The target was the coenzyme Q-binding protein COQ10 START domain-containing protein from Polyporaceae.

Target sequence: MSSNAKSNLPPPSRAGVVIFYVTSDIDAPIEKVWVALTDFEKYPEWTIFVSDKAKNKLEDQMPTKGKYVYEETHMPPTMDDTVQRGSTVEEIIHFDDVTHRLAWRGVWPSWFLQDERWQVLSTTEDGRTLYESREVFGGIGAYLIKWFYHSKLMECFVTNAEALKSRCERQ

Starting nanobody, numbered sequentially along the chain: QVQLVESGGGLVQAGGSLRLSCAASGIIFSINTMAWYRQDPGKQRALVARIFINDYAKYDDSVKGRFTISRDNAKNTVHLQMNSLKPEDTAVYYCNAQGPFGLWQYWGQGTQVTVSS

Backbone model:
């Protein structure tokens, strides 16, 4: 199986200080995976760094460009809701059902932290689904992430990618 | 050294109001998400209200319409205006500050709020 399959990720909008890239090869139809990825209200059912009491909500809105996502995550990942969650806000900058691309960016002051996350799907040659997650961090805060928090964030991205796979391959 | 100092708690009759304040020092206030949590005896701390760096506020359902969180970046303070207080609002209230994605968190020592019937 070739490792040279073309990525569905667009070029990054900026050169970053640190880039996180994770993939998952999911044995499920792309539309099933896309529904799981974009149904934010059901995230507590499947992602193991977000417990069933954590919410990733759009404020009564469909995911569309310019709307906000308010995430709650455990870092490191756990389903134990006695562990305090981190909360963050991101602005949706891209959502496309046809190309299966979802992206958002942080709202931090630009001098501190610039982040942009893309989550995209594509169909492999054997009919499986390739999930790709890329987050690019810039700004002086990105150096804190690079030097002190890289392992924690990588663990969260990997755990989320594997949770999506497990969710979609079940049944 | 990071310090979060809560004030404004006390005893109030049901239906009354209190305004909690939290003064922060030793952090870059404008990059921290600020929140108020409360803790009933024998229970875990539970979120009451959170105010993000873009000033969006999120509230627990039990306090929506009664409580208002606000922040003053110039004074490094966060406030919780508590109106129409009920006896079930009795708890120790804690100020919380956290960094991006929750990579760091800081807590105050708490202030007691007691609402009598």
């Amino acid at each position: 199986m070739s490792s040279n399959a073309k990525s569905n990720l667009p070029p990054p909008s900026r050169a970053g200080v640190v880039i996180f890239y994770v993939t998952s090869d999911i044995d499920a139809p792309i539309e099933k995976v896309w529904v799981a990825l974009t149904d934010f209200e059901k995230y507590p059912e499947w992602t193991i760094f977000v417990s069933d009491k954590a919410k990733n909500k759009l404020e009564d809105q469909m995911p569309t460009k310019g709307k906000y996502v308010y995430e709650e995550t455990h870092m490191p990942p756990t389903m134990d809701d006695t562990v305090q969650r981190g909360s963050t806000v991101e602005e949706i900058i891209h959502f496309d059902d046809v190309t299966h691309r979802l992206a958002w960016r942080g709202v931090w002051p630009s001098w501190f932290l610039q982040d942009e996350r893309w989550q995209v799907l594509s169909t492999t040659e054997d009919g499986r689904t390739l999930y790709e997650s890329r987050e690019v961090f810039g700004g002086i805060g990105a150096y804190l992430i690079k030097w002190f928090y890289h392992s924690k964030l990588m663990e969260c991205f990997v755990t989320n990618a594997e949770a999506l796979k497990s969710r979609c391959e079940r049944q | 050294q990071v310090q979060l100092v809560e004030s404004g708690g006390g005893l109030v009759q049901a239906g009354g109001s209190l305004r909690l304040s939290c003064a922060a020092s030793g952090i870059i206030f404008s990059i921290n998400t600020m929140a108020w949590y409360r803790q009933d005896p024998g229970k875990q701390r539970a979120l009451v209200a959170r105010i993000f760096i873009n000033d969006y506020a999120k509230y627990d359902d039990s306090v929506k319409g009664r409580f208002t969180i606000s922040r003053d970046n110039a004074k490094n303070t966060v406030h919780l205006q508590m109106n129409s207080l009920k006896p079930e609002d009795t708890a120790v209230y804690y100020c919380n500050a956290q960094g991006p994605f929750g990579l760091w968190q800081y807590w105050g020592q708490g202030t007691q709020v007691t609402v009598s019937s």

All structures and effects on binding described here came from computation, not from experiment.

## Candidate 1: Y56F

Y56F, in the binder's CDR2, was predicted to leave binding essentially unchanged. Phe56 packed against the target's Tyr70 just as Tyr56 had, suggesting that the hydroxyl contributed little. The parent sequence, meaning the best design so far, was kept.

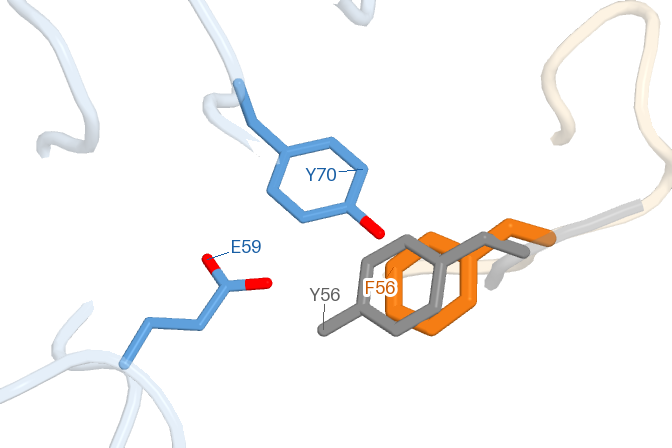
Y56F beside target Glu59 and Tyr70, with the old side chain in gray, the new one in orange and target residues in blue. These views use one predicted model apiece and draw its polar contacts as dashes; the text counts only contacts that most of the models share.

## Candidate 2: G102R/L103I

The CDR3 pair G102R/L103I gave a poorer predicted binder and was dropped. Where Gly102 had only grazed target Gly86, arginine lay against Arg85 and Gly86 and hydrogen-bonded to the Gln84 backbone. Leu103 had contacted target Met75, Ile145 and Tyr149; isoleucine kept only Tyr149 and added Leu144. That shift may have outweighed the new hydrogen bond, although the two effects could not be separated.

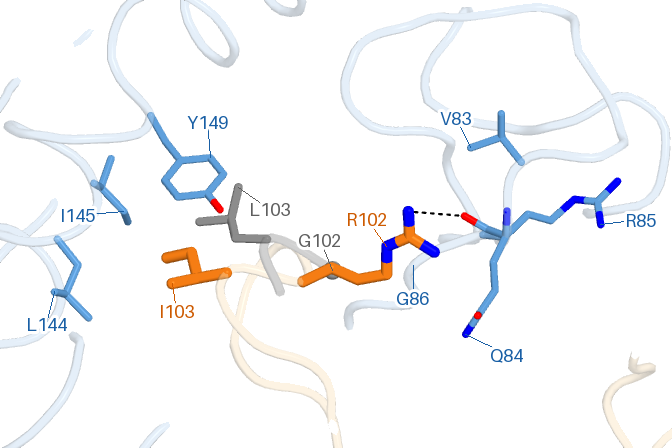
G102R/L103I with target Gln84, Arg85, Gly86, Leu144, Ile145 and Tyr149.

## Candidate 3: I31N/F101I

I31N/F101I was expected to reduce affinity sharply and was not retained. In the parent, Ile31 of CDR1 rested on target Pro109 and Phe112, and Phe101 of CDR3 on Thr88 and Phe137. The candidate could not be placed reliably on the target, so its contacts were unknown. Making one hydrophobic side chain polar and shrinking another plausibly weakened both patches.

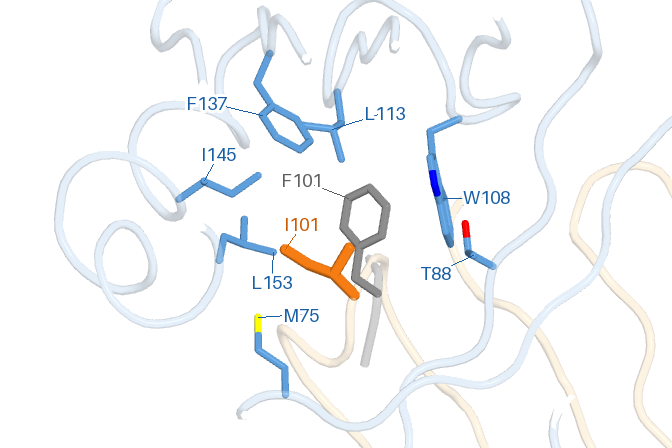
F101I with target residues including Thr88, Trp108, Phe137 and Leu153.

## Candidate 4: Y56M/L103F

Y56M/L103F was predicted to improve binding and became the parent sequence. Tyr56 had touched only target Tyr70, whereas the flexible methionine also reached Lys55, Tyr68 and Val89. Phe103 kept leucine's contacts with target Met75, Ile145 and Tyr149, added Leu153, and formed a backbone hydrogen bond to Tyr149. Both residues covered more of a largely hydrophobic surface, and either could have supplied the gain.

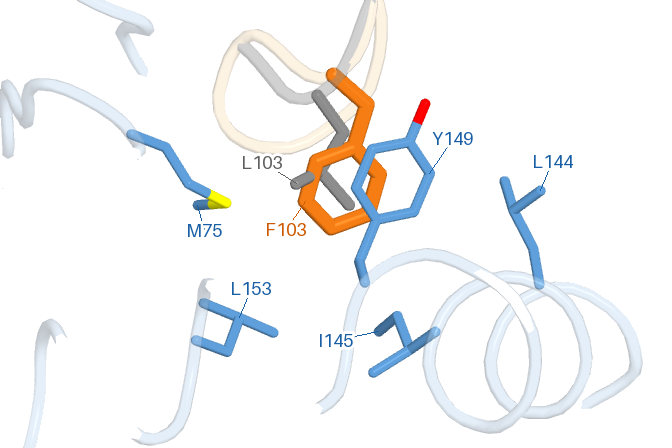
L103F among target Met75, Leu144, Ile145, Tyr149 and Leu153.

## Candidate 5: I31Y/I53Y

With I31Y/I53Y, the nanobody was a much poorer predicted binder, and the parent stood. Tyr31 retained target Trp111 and Phe112 but lost Pro109. In CDR2, Tyr53 contacted that proline instead of Val107 and Trp108, the partners of Ile53. Two large rings may have been too bulky for this target loop.

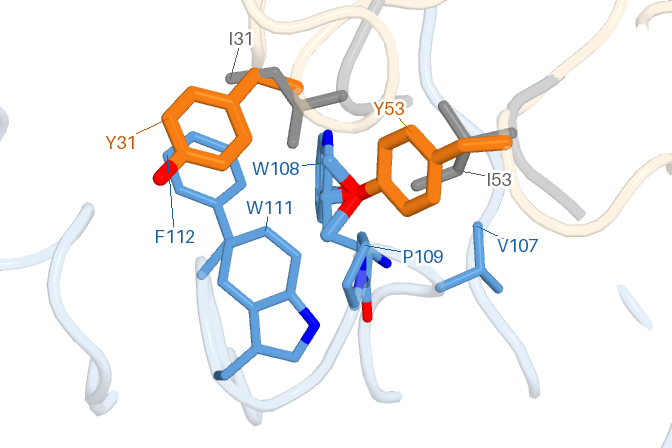
I31Y/I53Y against target Val107, Trp108, Pro109, Trp111 and Phe112.

## Candidate 6: T33V

The CDR1 substitution T33V made no appreciable difference to predicted affinity and was set aside. Thr33 had scarcely met target Ser87, while valine, similar in shape but nonpolar, packed on Trp108. Losses elsewhere, including a hydrogen bond from binder Gln98 to the target's Arg85 backbone, may have offset this contact.

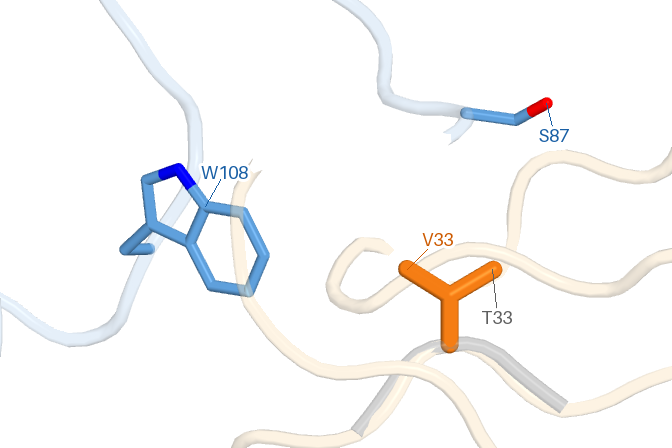
T33V near target Ser87 and Trp108.

## Candidate 7: I53T

I53T was expected to enhance affinity and was carried forward. Ile53 had offered only nonpolar contact to target Val107 and Trp108. Threonine packed on Trp108 and Pro109 and hydrogen-bonded to the Val107 backbone. Its small, branched side chain apparently suited a loop that presented both hydrophobic rings and an accessible backbone polar group.

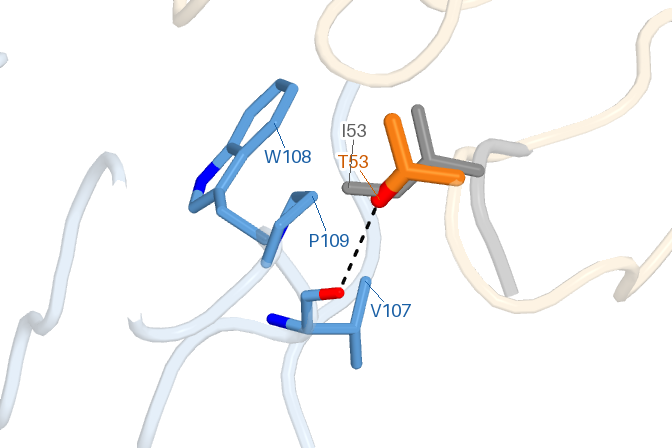
I53T beside target Val107, Trp108 and Pro109.

## Candidate 8: G99Y/F103I

G99Y/F103I, both in CDR3, was predicted to impair binding severely and was discarded. Neither glycine nor tyrosine at position 99 made a lasting target contact. Ile103 held target Tyr149 but gave up Met75, Ile145 and Leu153, which phenylalanine had reached. The lost packing was a likely cause, though replacing a glycine could also have strained the loop.

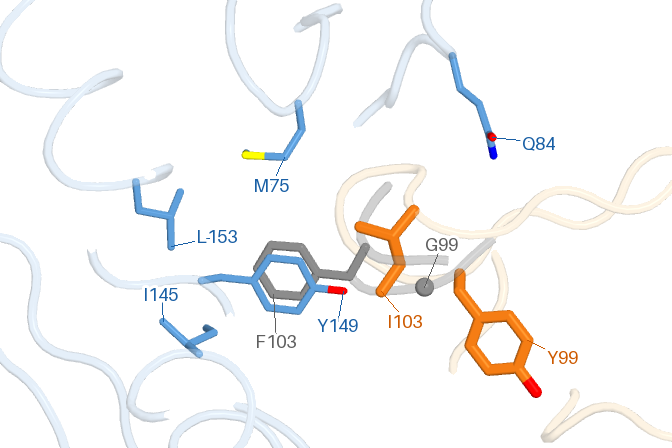
G99Y/F103I with target Met75, Gln84, Ile145, Tyr149 and Leu153.

## Candidate 9: F103N

F103N alone yielded a poorer predicted binder, so Phe103 stayed. Asparagine likewise kept only target Tyr149, and new contacts from binder Phe101 to Ile145 and Leu153 did not make up the difference. This single substitution isolated the value of phenylalanine over a short polar residue, probably because its ring filled a hydrophobic site.

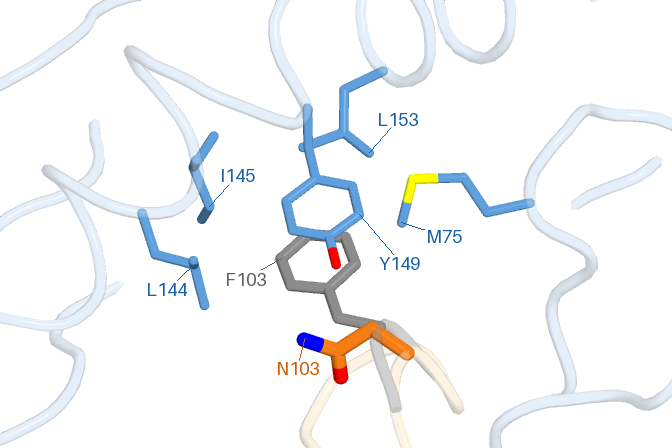
F103N among target Met75, Leu144, Ile145, Tyr149 and Leu153.

## Candidate 10: F52Y

Predicted binding was about the same with F52Y in CDR2, and the parent was unchanged. Phe52 had spanned target Tyr70, Ser87, Thr88 and Val89. Tyrosine occupied the same site and hydrogen-bonded to Ser87, while binder Thr53 lost contact with target Trp108. A new hydrogen bond need not bring a net gain, since polar groups must shed water to form it.

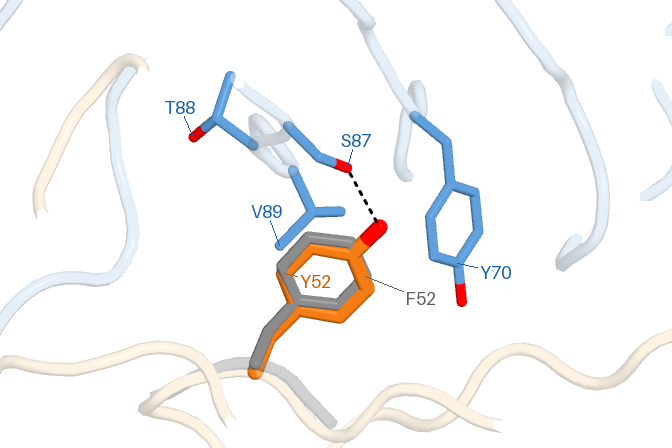
F52Y against target Tyr70, Ser87, Thr88 and Val89.

## Candidate 11: T53S/G102S

T53S/G102S was expected to reduce affinity and was not adopted. Lacking threonine's methyl group, Ser53 lost the hydrogen bond to target Val107 and only brushed Trp108 and Pro109. Ser102 gained a hydrogen bond to the target's Gly86 backbone, but binder Gln98 and Gln105 lost theirs to Arg85. The methyl may have positioned the hydroxyl, though either substitution could have caused the decline.

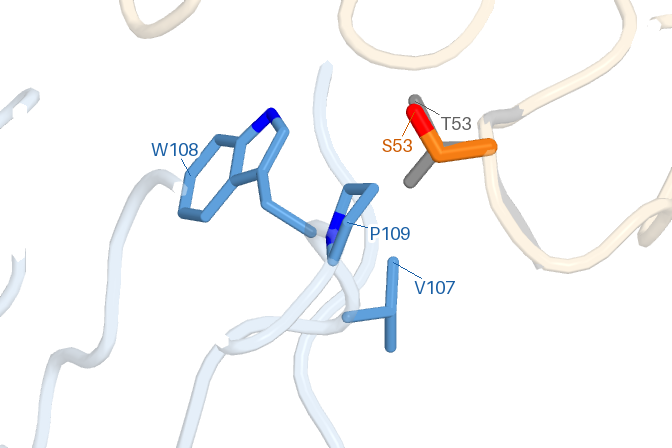
T53S beside target Val107, Trp108 and Pro109.

## Candidate 12: T33V/F52Y

Together, T33V/F52Y produced a better predicted binder, which became the parent sequence. Val33 again contacted target Trp108, and Tyr52 kept all of phenylalanine's packing partners, this time without the Ser87 hydrogen bond. Elsewhere, the backbone of binder Ala57 hydrogen-bonded to target Tyr70, and binder Phe101 traded Thr88 for Thr73 and Leu153. Each substitution had been neutral alone, T33V in an earlier parent, so the gain may have reflected a joint adjustment of the interface.

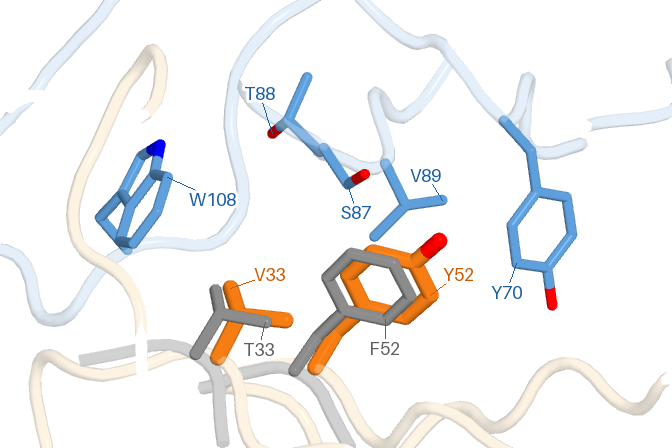
T33V/F52Y with target Tyr70, Ser87, Thr88, Val89 and Trp108.

## Candidate 13: K58R

K58R in CDR2 had little effect on expected affinity, and lysine was kept. Arginine preserved both the positive charge and the packing on target Tyr70. Binder Ala57 lost its hydrogen bond to that tyrosine, suggesting that this bond was not essential.

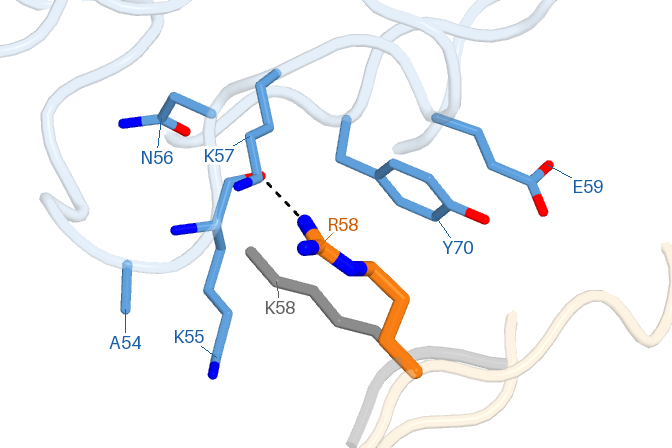
K58R near target Lys55, Asn56, Lys57, Glu59 and Tyr70.

## Candidate 14: Y52M/Q98L

Y52M/Q98L was predicted to impair binding greatly and was rejected. Met52 kept target Tyr70, Ser87 and Val89 but missed Thr88. In CDR3, Leu98 lay against target Gly86 and could not reproduce glutamine's hydrogen bond to the Ser87 backbone. An aromatic ring and a polar anchor had left the same strand at once, so their shares of the loss were unresolved.

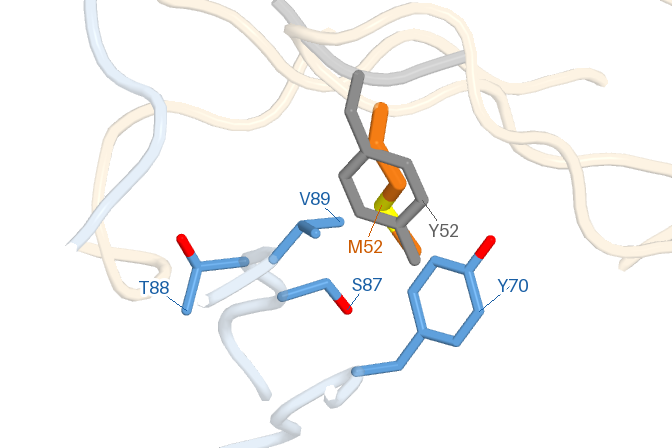
Y52M against target Tyr70, Ser87, Thr88 and Val89.

## Candidate 15: W104E

The CDR3 substitution W104E gave a far poorer predicted binder and was not kept. Trp104 had made only glancing contact with target Phe112 and Leu144, and glutamate did no more with Tyr149, so direct contacts did not explain the size of the effect. Tryptophan may have supported the loop's shape, or a charge may have been unfavorable beside this hydrophobic surface.

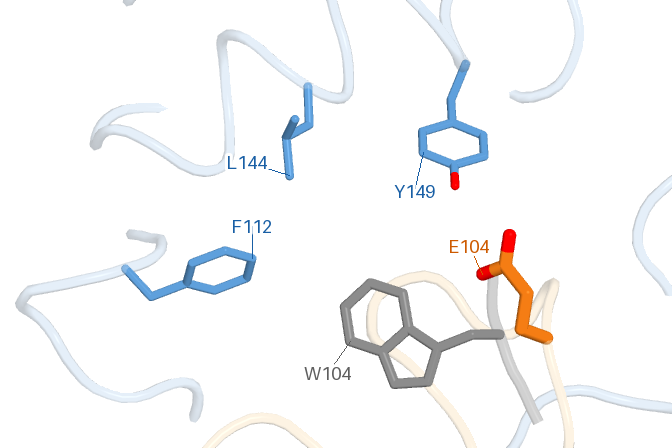
W104E near target Phe112, Leu144 and Tyr149.

## Candidate 16: I31V/T53Y

For I31V/T53Y, a large reduction in affinity was expected, and the parent remained. The shorter Val31 kept target Trp111 and Phe112 but lost Pro109. Tyr53 packed on Trp108 and Pro109 without threonine's hydrogen bond to Val107, and binder Val33 lost contact with Trp108. As in candidate 5, tyrosine may have crowded the loop, but position 31 had changed in both cases.

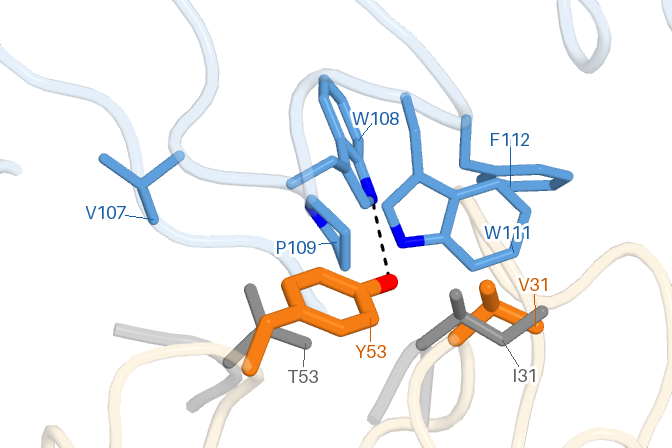
I31V/T53Y against target Val107, Trp108, Pro109, Trp111 and Phe112.

## The resulting design

Candidate 12 was the best overall. It carried T33V/F52Y/I53T/Y56M/L103F, had a confidently modelled interface, and was a far better predicted binder than the starting nanobody.

Final sequence: QVQLVESGGGLVQAGGSLRLSCAASGIIFSINVMAWYRQDPGKQRALVARIYTNDMAKYDDSVKGRFTISRDNAKNTVHLQMNSLKPEDTAVYYCNAQGPFGFWQYWGQGTQVTVSS

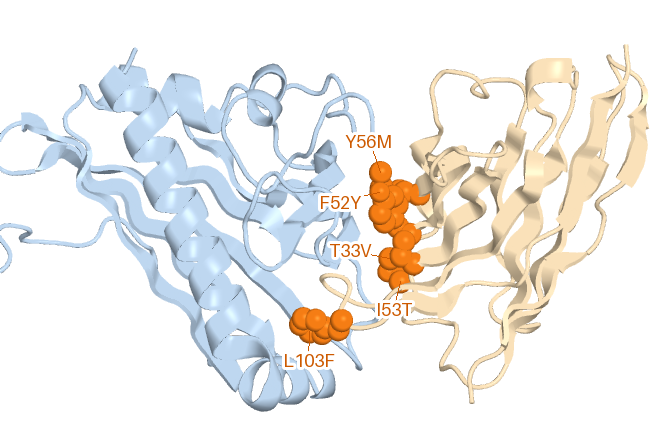
The final complex, with the target in pale blue, the binder in pale orange and side chains that differ from the start as orange spheres.

## What the target wanted from a binder

The predictions favored hydrophobic coverage of three target regions, supported by hydrogen bonds to the target backbone. Around target Met75, Phe137, Ile145, Tyr149 and Leu153, they favored phenylalanines at binder positions 101 and 103, with the clearer evidence for 103. On the strands bearing target Tyr70 and Ser87 to Val89, they favored an aromatic residue at binder position 52, methionine at 56 and a hydrogen-bonding glutamine at 98; lysine and arginine served equally at 58. Along the target loop from Val107 to Leu113, the best design placed Ile31, Val33, Pro100 and, most clearly supported, a small, branched, hydrogen-bonding Thr53.

The clearest things to avoid were a short polar residue at binder position 103 and glutamate in place of Trp104, despite that tryptophan's sparse contacts. Tyrosine or serine at 53, isoleucine at 103, and replacements of Ile31, Gln98, Gly99, Phe101 or Gly102 also appeared in poorer predicted binders, but only alongside another substitution, so those cautions were less certain.